# Substitutions in a minibinder against an Escherichia coli DUF2213 protein

The target is a DUF2213 domain-containing protein from Escherichia coli.

Target sequence: MLLTEIEAAKQIRDGQLPSPYQFSNMWLVNLRITGTGMAYRAEEKEFVWRSPQTYLNPQFLERCAGVPVIIDHPESKTLEDVGERSRIIGTVMLPYIRGDEVWGVCRIYGQEIIDYIQKARGEVSTSPSVVFCGASGGAEVPDVMGEDNFFIEGTPFLIDHVALVPLGVWDKGGNQTTSKQN

Starting binder: MVRLRKGGLEVIIRPKDPDVLERDERAGRELAEFLVERIPKFTAEQLAALEAILNEGFPDMFEIELKPKRN

Predicted starting complex, target first:
Amino acid sequence: MLLTEIEAAKQIRDGQLPSPYQFSNMWLVNLRITGTGMAYRAEEKEFVWRSPQTYLNPQFLERCAGVPVIIDHPESKTLEDVGERSRIIGTVMLPYIRGDEVWGVCRIYGQEIIDYIQKARGEVSTSPSVVFCGASGGAEVPDVMGEDNFFIEGTPFLIDHVALVPLGVWDKGGNQTTSKQN
Amino acid sequence: MVRLRKGGLEVIIRPKDPDVLERDERAGRELAEFLVERIPKFTAEQLAALEAILNEGFPDMFEIELKPKRN
């Protein structure tokens, strides 16, 4: 029996099909979308708290569906100009909760993703880009915590994209995340 | 509930949801470890001010208590 793309994605999520998986004209790739808890953003010299309650729920998963996947972050924080938008290679298709993280099986078009994954020996990392606005966007703890900032995130206004990167903030200083199922 | 002590500081983090999940307790432990390691040696008044700011940041998830503590 032929699988639909969503049925194949569910089997990838469940470990019954490999990632990356070729499906007709695209690739299905299992990727971490984001972690939760504490992380450190070295470029901003900032510790961040990302709430499990805000992210590890069906409402947030619903927001993840269709989020663009891009190789490397744009120079701006969001996909604002044509050059950055032209680097979109796919979208999150089947978001799901895995432990204290949000993962997703993503549909990806083009050979570039496979070349990228093969060069990394199947080990890739991700970095979500989210935008916060207004009072519900979080709280910055004053500079009494030393030289680094501390930001307590609220609910993100926008989930802009997921970037494929060599090292992601939500790796939390460990080994590179895996995009492959085990 | 998470309780950590270091260097004359006690950090207590209580989940507000009575049905707290194990992943939420792990996250609370990470936060407590961060706080106990990085908060400078403050007076009780300074700790109370910081405590108020932290609790404003976690209105629905945690209740946070910072106490001066002697070894």

Every structure and outcome here is a prediction, and none rests on measurement.

## Tryptophan in place of Phe62, arginine in place of Lys69

With both substitutions, predicted binding goes down. Binder Phe62 rests against target Trp49, while Lys69 has no lasting contact. The variant cannot be placed reliably on the target. A larger ring may crowd Trp49, but the two effects cannot be separated, and the starting binder remains the working design.

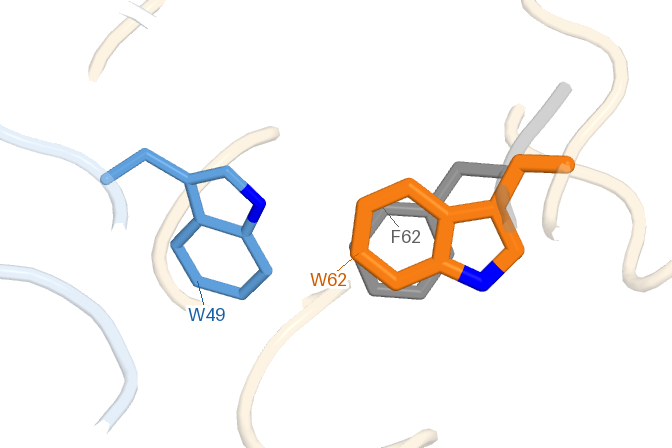
Tryptophan in place of Phe62 beside target Trp49, with the old side chain gray, the new one orange and the target blue. Here and below, any dashes link polar atoms that lie close in one sampled model; the discussion ignores those that don't recur across predictions.

## Glutamate in place of Ala49

Once this glutamate is introduced, the binder is predicted to hold more tightly. Neither side chain, on the binder's second helix, keeps in touch with the target, so contacts do not explain the gain. The variant becomes the working design.

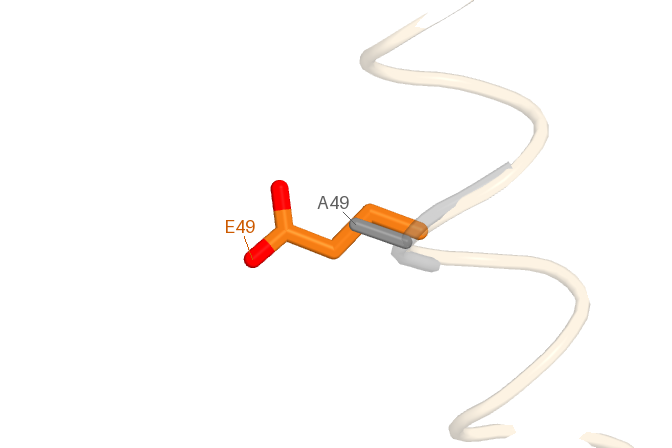
Glutamate in place of Ala49, with no target residue near enough to draw.

## Methionine in place of Asp24, tyrosine in place of Ile53

This pair is expected to weaken binding greatly. Binder Asp24, on the first helix, grazes target Pro52 and Gln53, and binder Ile53 lies against target Pro142. The variant has no dependable placement. Tyrosine may be too bulky, though the methionine could equally be responsible. Both are dropped.

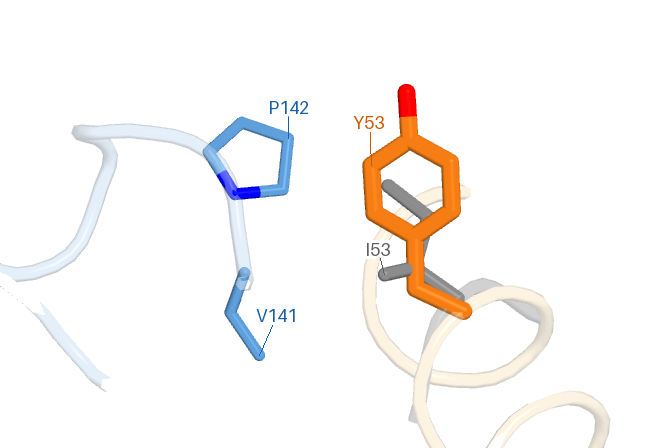
Tyrosine in place of Ile53 near target Val141 and Pro142, overlaid on the earlier design's pose.

## Asparagine in place of Pro40, glutamine in place of Ile53

This variant shows far better predicted binding. The binder's loop residue 40 gives up a faint touch on target Val144, and residue 53 moves from target Pro142 to Ala139.

The whole binder shifts. Its Arg23 trades a backbone hydrogen bond with target Leu56 for one with Gly99, its Ala27 forms a backbone hydrogen bond to target Trp49, and its Leu31 reaches target Ile152. Binder Glu30 loses its salt bridge to target Lys172, and binder Arg38 leaves target Phe47. The new seating may explain the gain, though neither substitution can be credited alone. Both enter the working design.

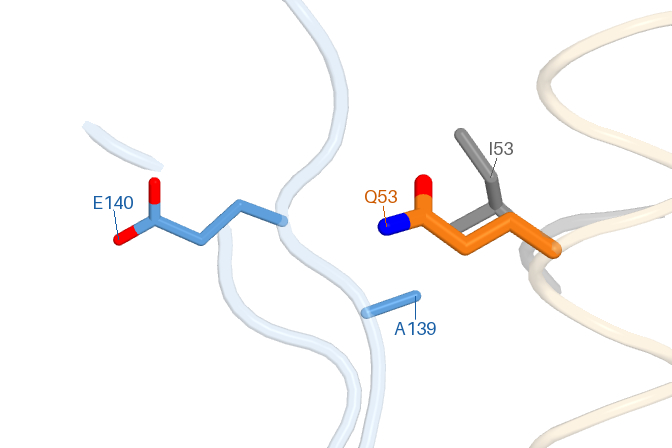
Glutamine in place of Ile53 near target Ala139 and Glu140, with the old binder overlaid on the new pose.

## Arginine in place of both Gln46 and Glu49

The modelled association is weaker than in the working design. Binder Gln46 only brushes target Val144, whereas Arg46 hydrogen-bonds to the backbone of target Asp143. Binder position 49 still makes no stable contact.

The binder also shifts, recovering older contacts but losing its hydrogen bonds to target Gly99 and Trp49. A new local bond apparently need not pay for changes elsewhere. The pair is discarded.

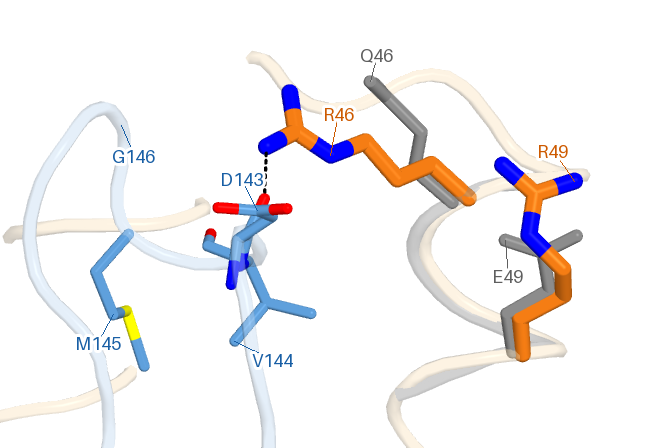
Arginines in place of Gln46 and Glu49, with target Asp143, Val144, Met145 and Gly146 drawn and the old binder overlaid on the new pose.

## Isoleucine in place of Leu50

The prediction here is a large loss. Binder Leu50 lightly touches target Glu140, Val141 and Pro142, and isoleucine brushes only Pro142. Binder Arg38 also stops packing against target Glu147 and Phe150, and binder Phe42 leaves target Pro142. Isoleucine branches closer to the backbone, so shape probably matters beyond hydrophobicity. Leucine stays.

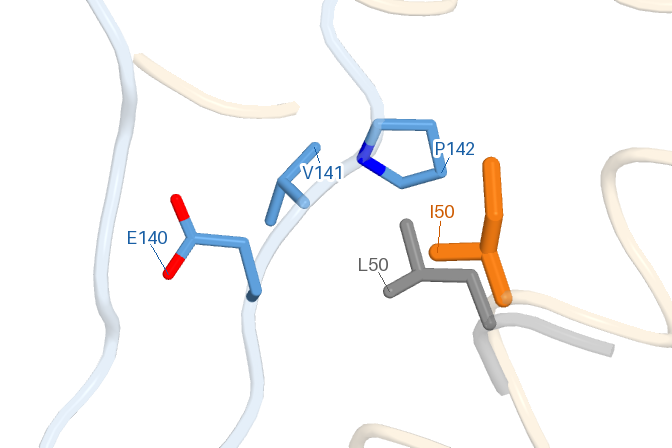
Isoleucine in place of Leu50 beside target Glu140, Val141 and Pro142.

## Valine in place of Leu4, histidine in place of Phe42

Predicted binding falls with this pair. Binder position 4, in the first strand, has no lasting target contact either way. Binder Phe42 covers target Pro142 and Val144, which the smaller, more polar histidine fails to do. The binder shifts and loses its hydrogen bonds to target Gly99 and Trp49. Lost hydrophobic cover is a plausible cause, although valine could affect the fold. Neither is kept.

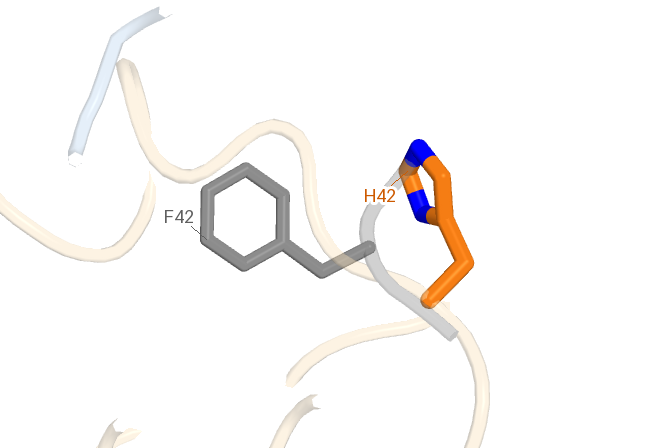
Histidine in place of Phe42, with the old binder overlaid on the new pose and no target residue near enough to draw.

## Tyrosine in place of Glu30

With this tyrosine, the binder is predicted to hold far more weakly. Binder Glu30, on the first helix, lies against target Met38 and hydrogen-bonds to its backbone. The variant finds no reliable position, perhaps because a bulky ring cannot reproduce the carboxylate's bonding geometry. Glutamate is retained.

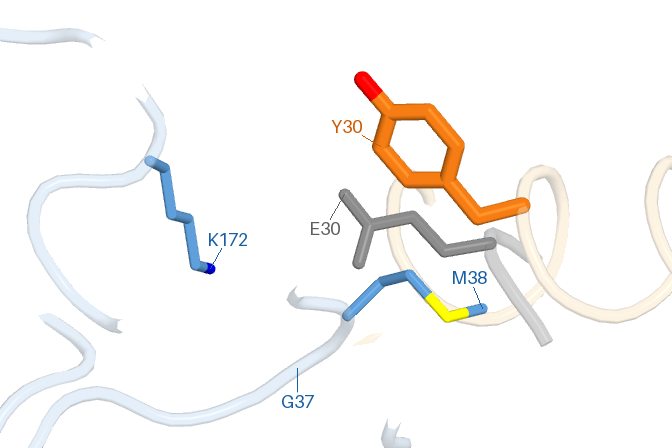
Tyrosine in place of Glu30 near target Gly37, Met38 and Lys172.

## Asparagine in place of Phe42, phenylalanine in place of Met61

There is reason to expect much weaker binding from this pair. Binder Asn42 loses the contacts with target Pro142 and Val144. Binder Met61 touches target Gln53 and Thr54, while phenylalanine keeps only Gln53. The binder again shifts away from its bonds to target Gly99 and Trp49. The resemblance to the histidine variant suggests that position 42 needs a hydrophobic side chain, though neither variant isolates it. The working design stands.

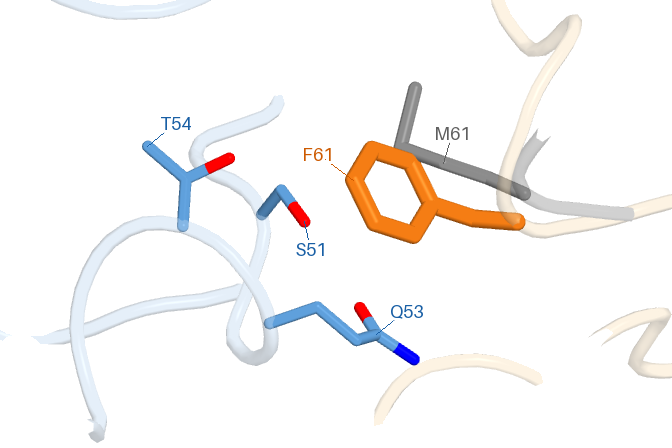
Phenylalanine in place of Met61 near target Ser51, Gln53 and Thr54, with the old binder overlaid on the new pose.

## Threonine in place of Ile39

The threonine variant shows poorer computed binding. Both side chains, at the end of the binder's first helix, just graze target Val141, so contacts do not account for the difference. A polar group may suit this spot less well. Isoleucine stays.

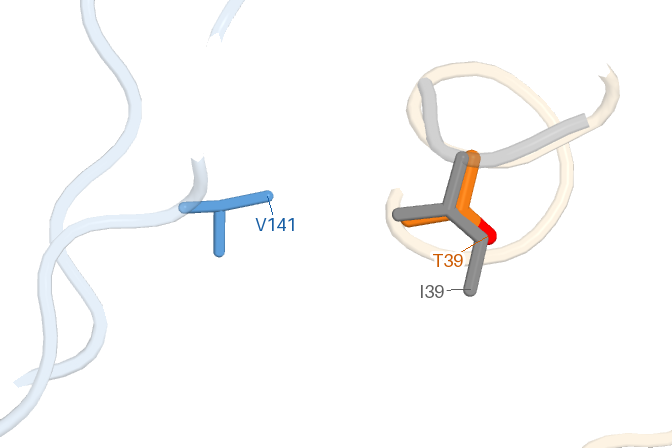
Threonine in place of Ile39 beside target Val141.

## Valine in place of Gly57

The modelled association is far stronger than in the working design. Binder Gly57, on the second helix, hardly reaches target Ala135 and Ser136. Valine packs against target Gly138, and binder Asp24 and Phe62 both gain contact with target Gln53. A target glycine leaves backbone exposed, and valine probably fills the space over it. This variant becomes the working design.

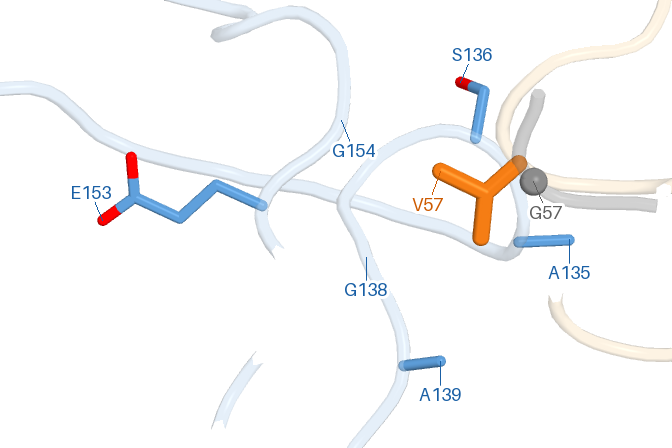
Valine in place of Gly57 among target Ala135, Ser136, Gly138, Ala139, Glu153 and Gly154.

## Arginine in place of Glu49

The prediction for this charge reversal is essentially no change. Neither side chain holds a target contact, although binder Leu50 loses target Val141 and binder Phe58 loses target Glu153. Negative charge therefore seems an unlikely reason for glutamate's earlier gain. The loss with two arginines more likely came from Arg46 or the combination. Glutamate remains.

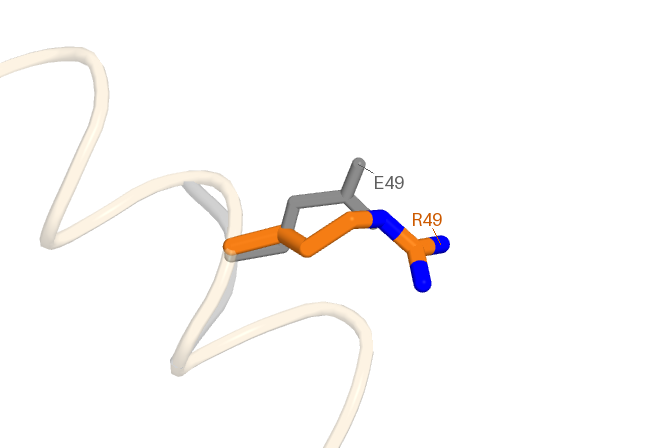
Arginine in place of Glu49, with no target residue near enough to draw.

## Phenylalanine in place of Arg26, glutamine in place of Leu54

Predicted binding drops sharply with these two. Binder Arg26 forms a salt bridge with target Asp100, and binder Leu54 sits against target Ile152. The variant has no trustworthy placement. Removing the charge or making a hydrophobic contact polar could each be responsible. Both are rejected.

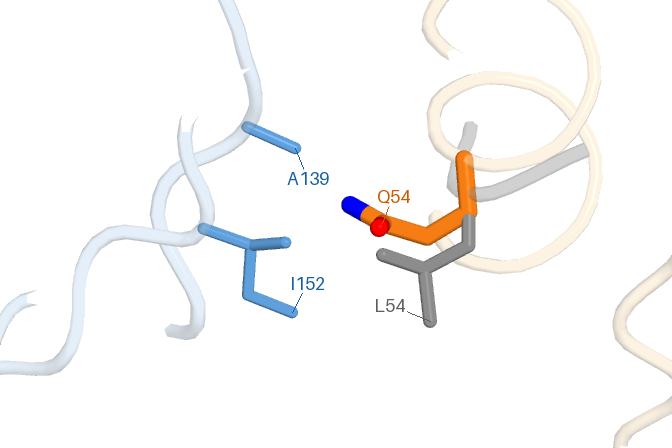
Glutamine in place of Leu54 near target Ala139 and Ile152.

## Leucine in place of Met61

With leucine here, the binder is predicted to hold about as tightly as before. This binder loop residue keeps its contact with target Gln53 and loses Thr54, suggesting that the latter contributes little. Methionine stays in the working design.

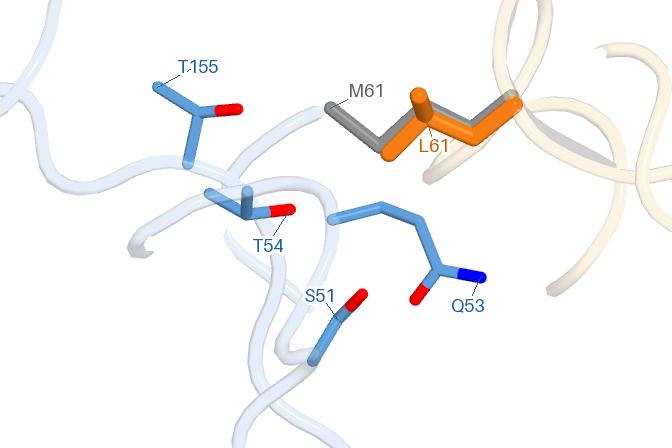
Leucine in place of Met61 near target Ser51, Gln53, Thr54 and Thr155.

## Glutamine in place of both Leu35 and Glu56

This pair is expected to make binding much weaker. Binder Leu35 nestles against target Phe150 and Ile152, while binder Glu56 only skims target Ala135 and Ser136. The variant cannot be positioned with confidence. An amide on that hydrophobic patch is the likelier cause, but it is not tested alone. Neither is carried forward.

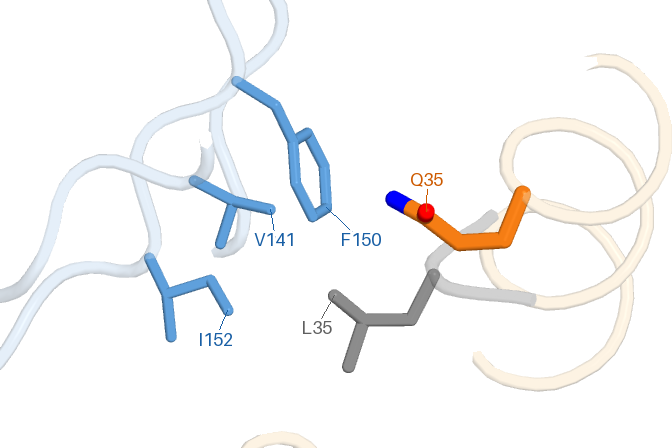
Glutamine in place of Leu35 near target Val141, Phe150 and Ile152.

## Arginine in place of Leu31

The arginine variant shows far poorer predicted binding. Binder Leu31 fits against target Trp49 and Ile152, and with arginine no reliable arrangement emerges. Burying a long, charged side chain among these nonpolar groups is probably costly. Leucine is kept.

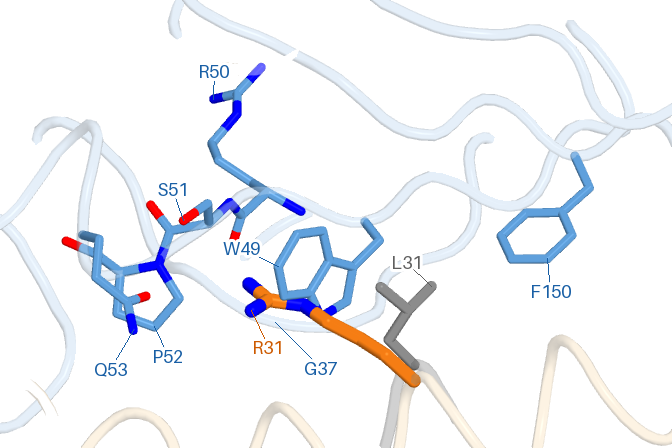
Arginine in place of Leu31 among target Gly37, Trp49, Arg50, Ser51, Pro52, Gln53 and Phe150, overlaid on the earlier design's pose.

## Tyrosine in place of Leu50

The modelled association is far weaker than in the working design. Both side chains contact target Val141, but distant contacts change. Binder Arg23 leaves target Gly99 and Asp100 for Pro52, binder Asp24 loses target Gln53, and binder Met61 gains target Trp49 and Pro52. As with isoleucine, a different shape here seems to disturb the wider fit. Leucine stays.

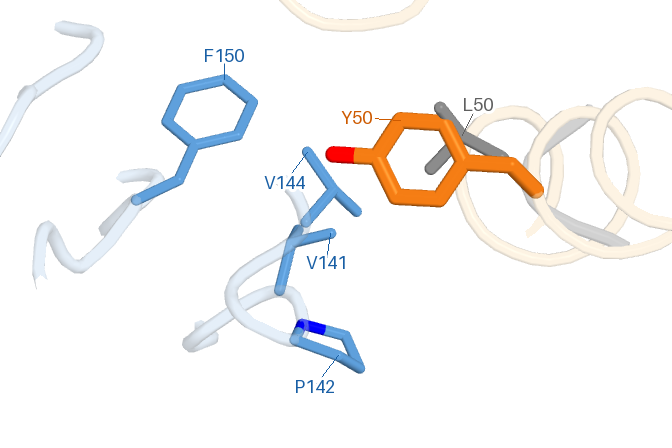
Tyrosine in place of Leu50 near target Val141, Pro142, Val144 and Phe150, with the old binder overlaid on the new pose.

## Leucine in place of Phe58

The prediction for this substitution is a large loss. Binder Phe58 spans target Trp49, Ile152, Glu153 and Gly154, whereas leucine reaches only Trp49. Binder Val57 picks up target Ser136, but this apparently cannot replace the ring's broad coverage. Phenylalanine is retained.

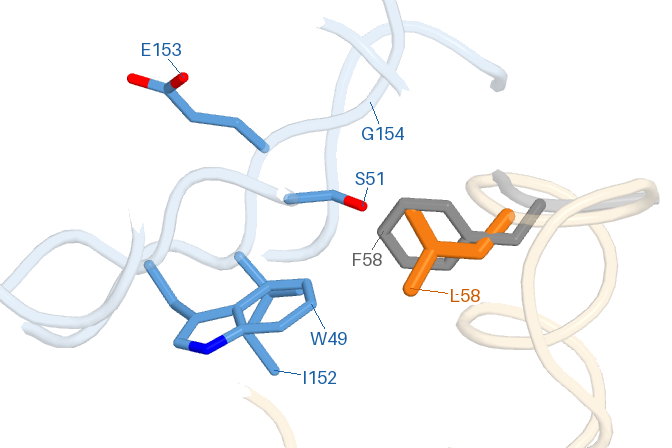
Leucine in place of Phe58 near target Trp49, Ser51, Ile152, Glu153 and Gly154.

## The resulting design

The best design carries Asn40, Glu49, Gln53 and Val57. It is predicted to bind far better than the starting binder, with a confidently modelled interface.

Final binder: MVRLRKGGLEVIIRPKDPDVLERDERAGRELAEFLVERINKFTAEQLAELEAQLNEVFPDMFEIELKPKRN

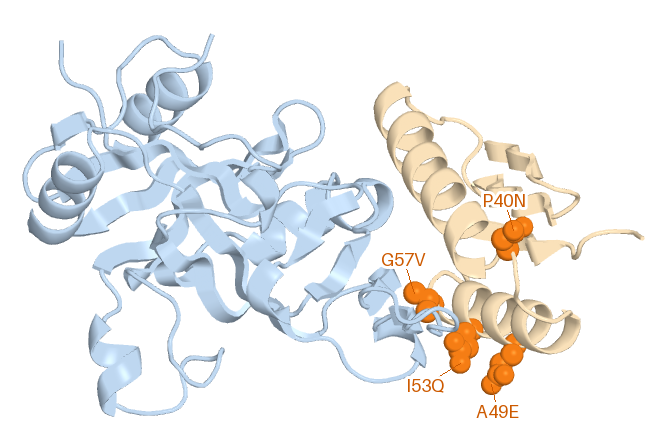
The final complex, with the target pale blue, the binder pale orange and the side chains that differ from the start as orange spheres.

## What this target wants from a binder

The predictions favor hydrophobic cover over target Trp49, Phe150 and Ile152, with leucine at binder position 31 and an aromatic ring at 58. Binder Leu35, Leu54 and Phe62 share this surface, though they are changed only in pairs. Binder Phe34, never varied, extends the cover to target Met38 and Phe47.

Along the target's stretch from Gly138 to Val144, the predictions favor close shape matching from the binder: valine at 57, leucine at 50, isoleucine at 39 and probably phenylalanine at 42. Asn40 and Gln53 are supported only as a pair.

Around this core, the favored design has polar anchors. Binder Glu30 and Arg23 bond to the backbone of target Met38 and Gly99, and binder Arg26 and Arg38 form salt bridges with target Asp100 and Glu147, although only Glu30 is tested alone. Binder position 49 tolerates either charge, and 61 accepts methionine or leucine.

The predictions argue against charged or polar groups on the hydrophobic patch, a smaller side chain at binder position 58, tyrosine at 30, and reshaping Leu50, whose modest contact appears to support the fit well beyond its own neighborhood.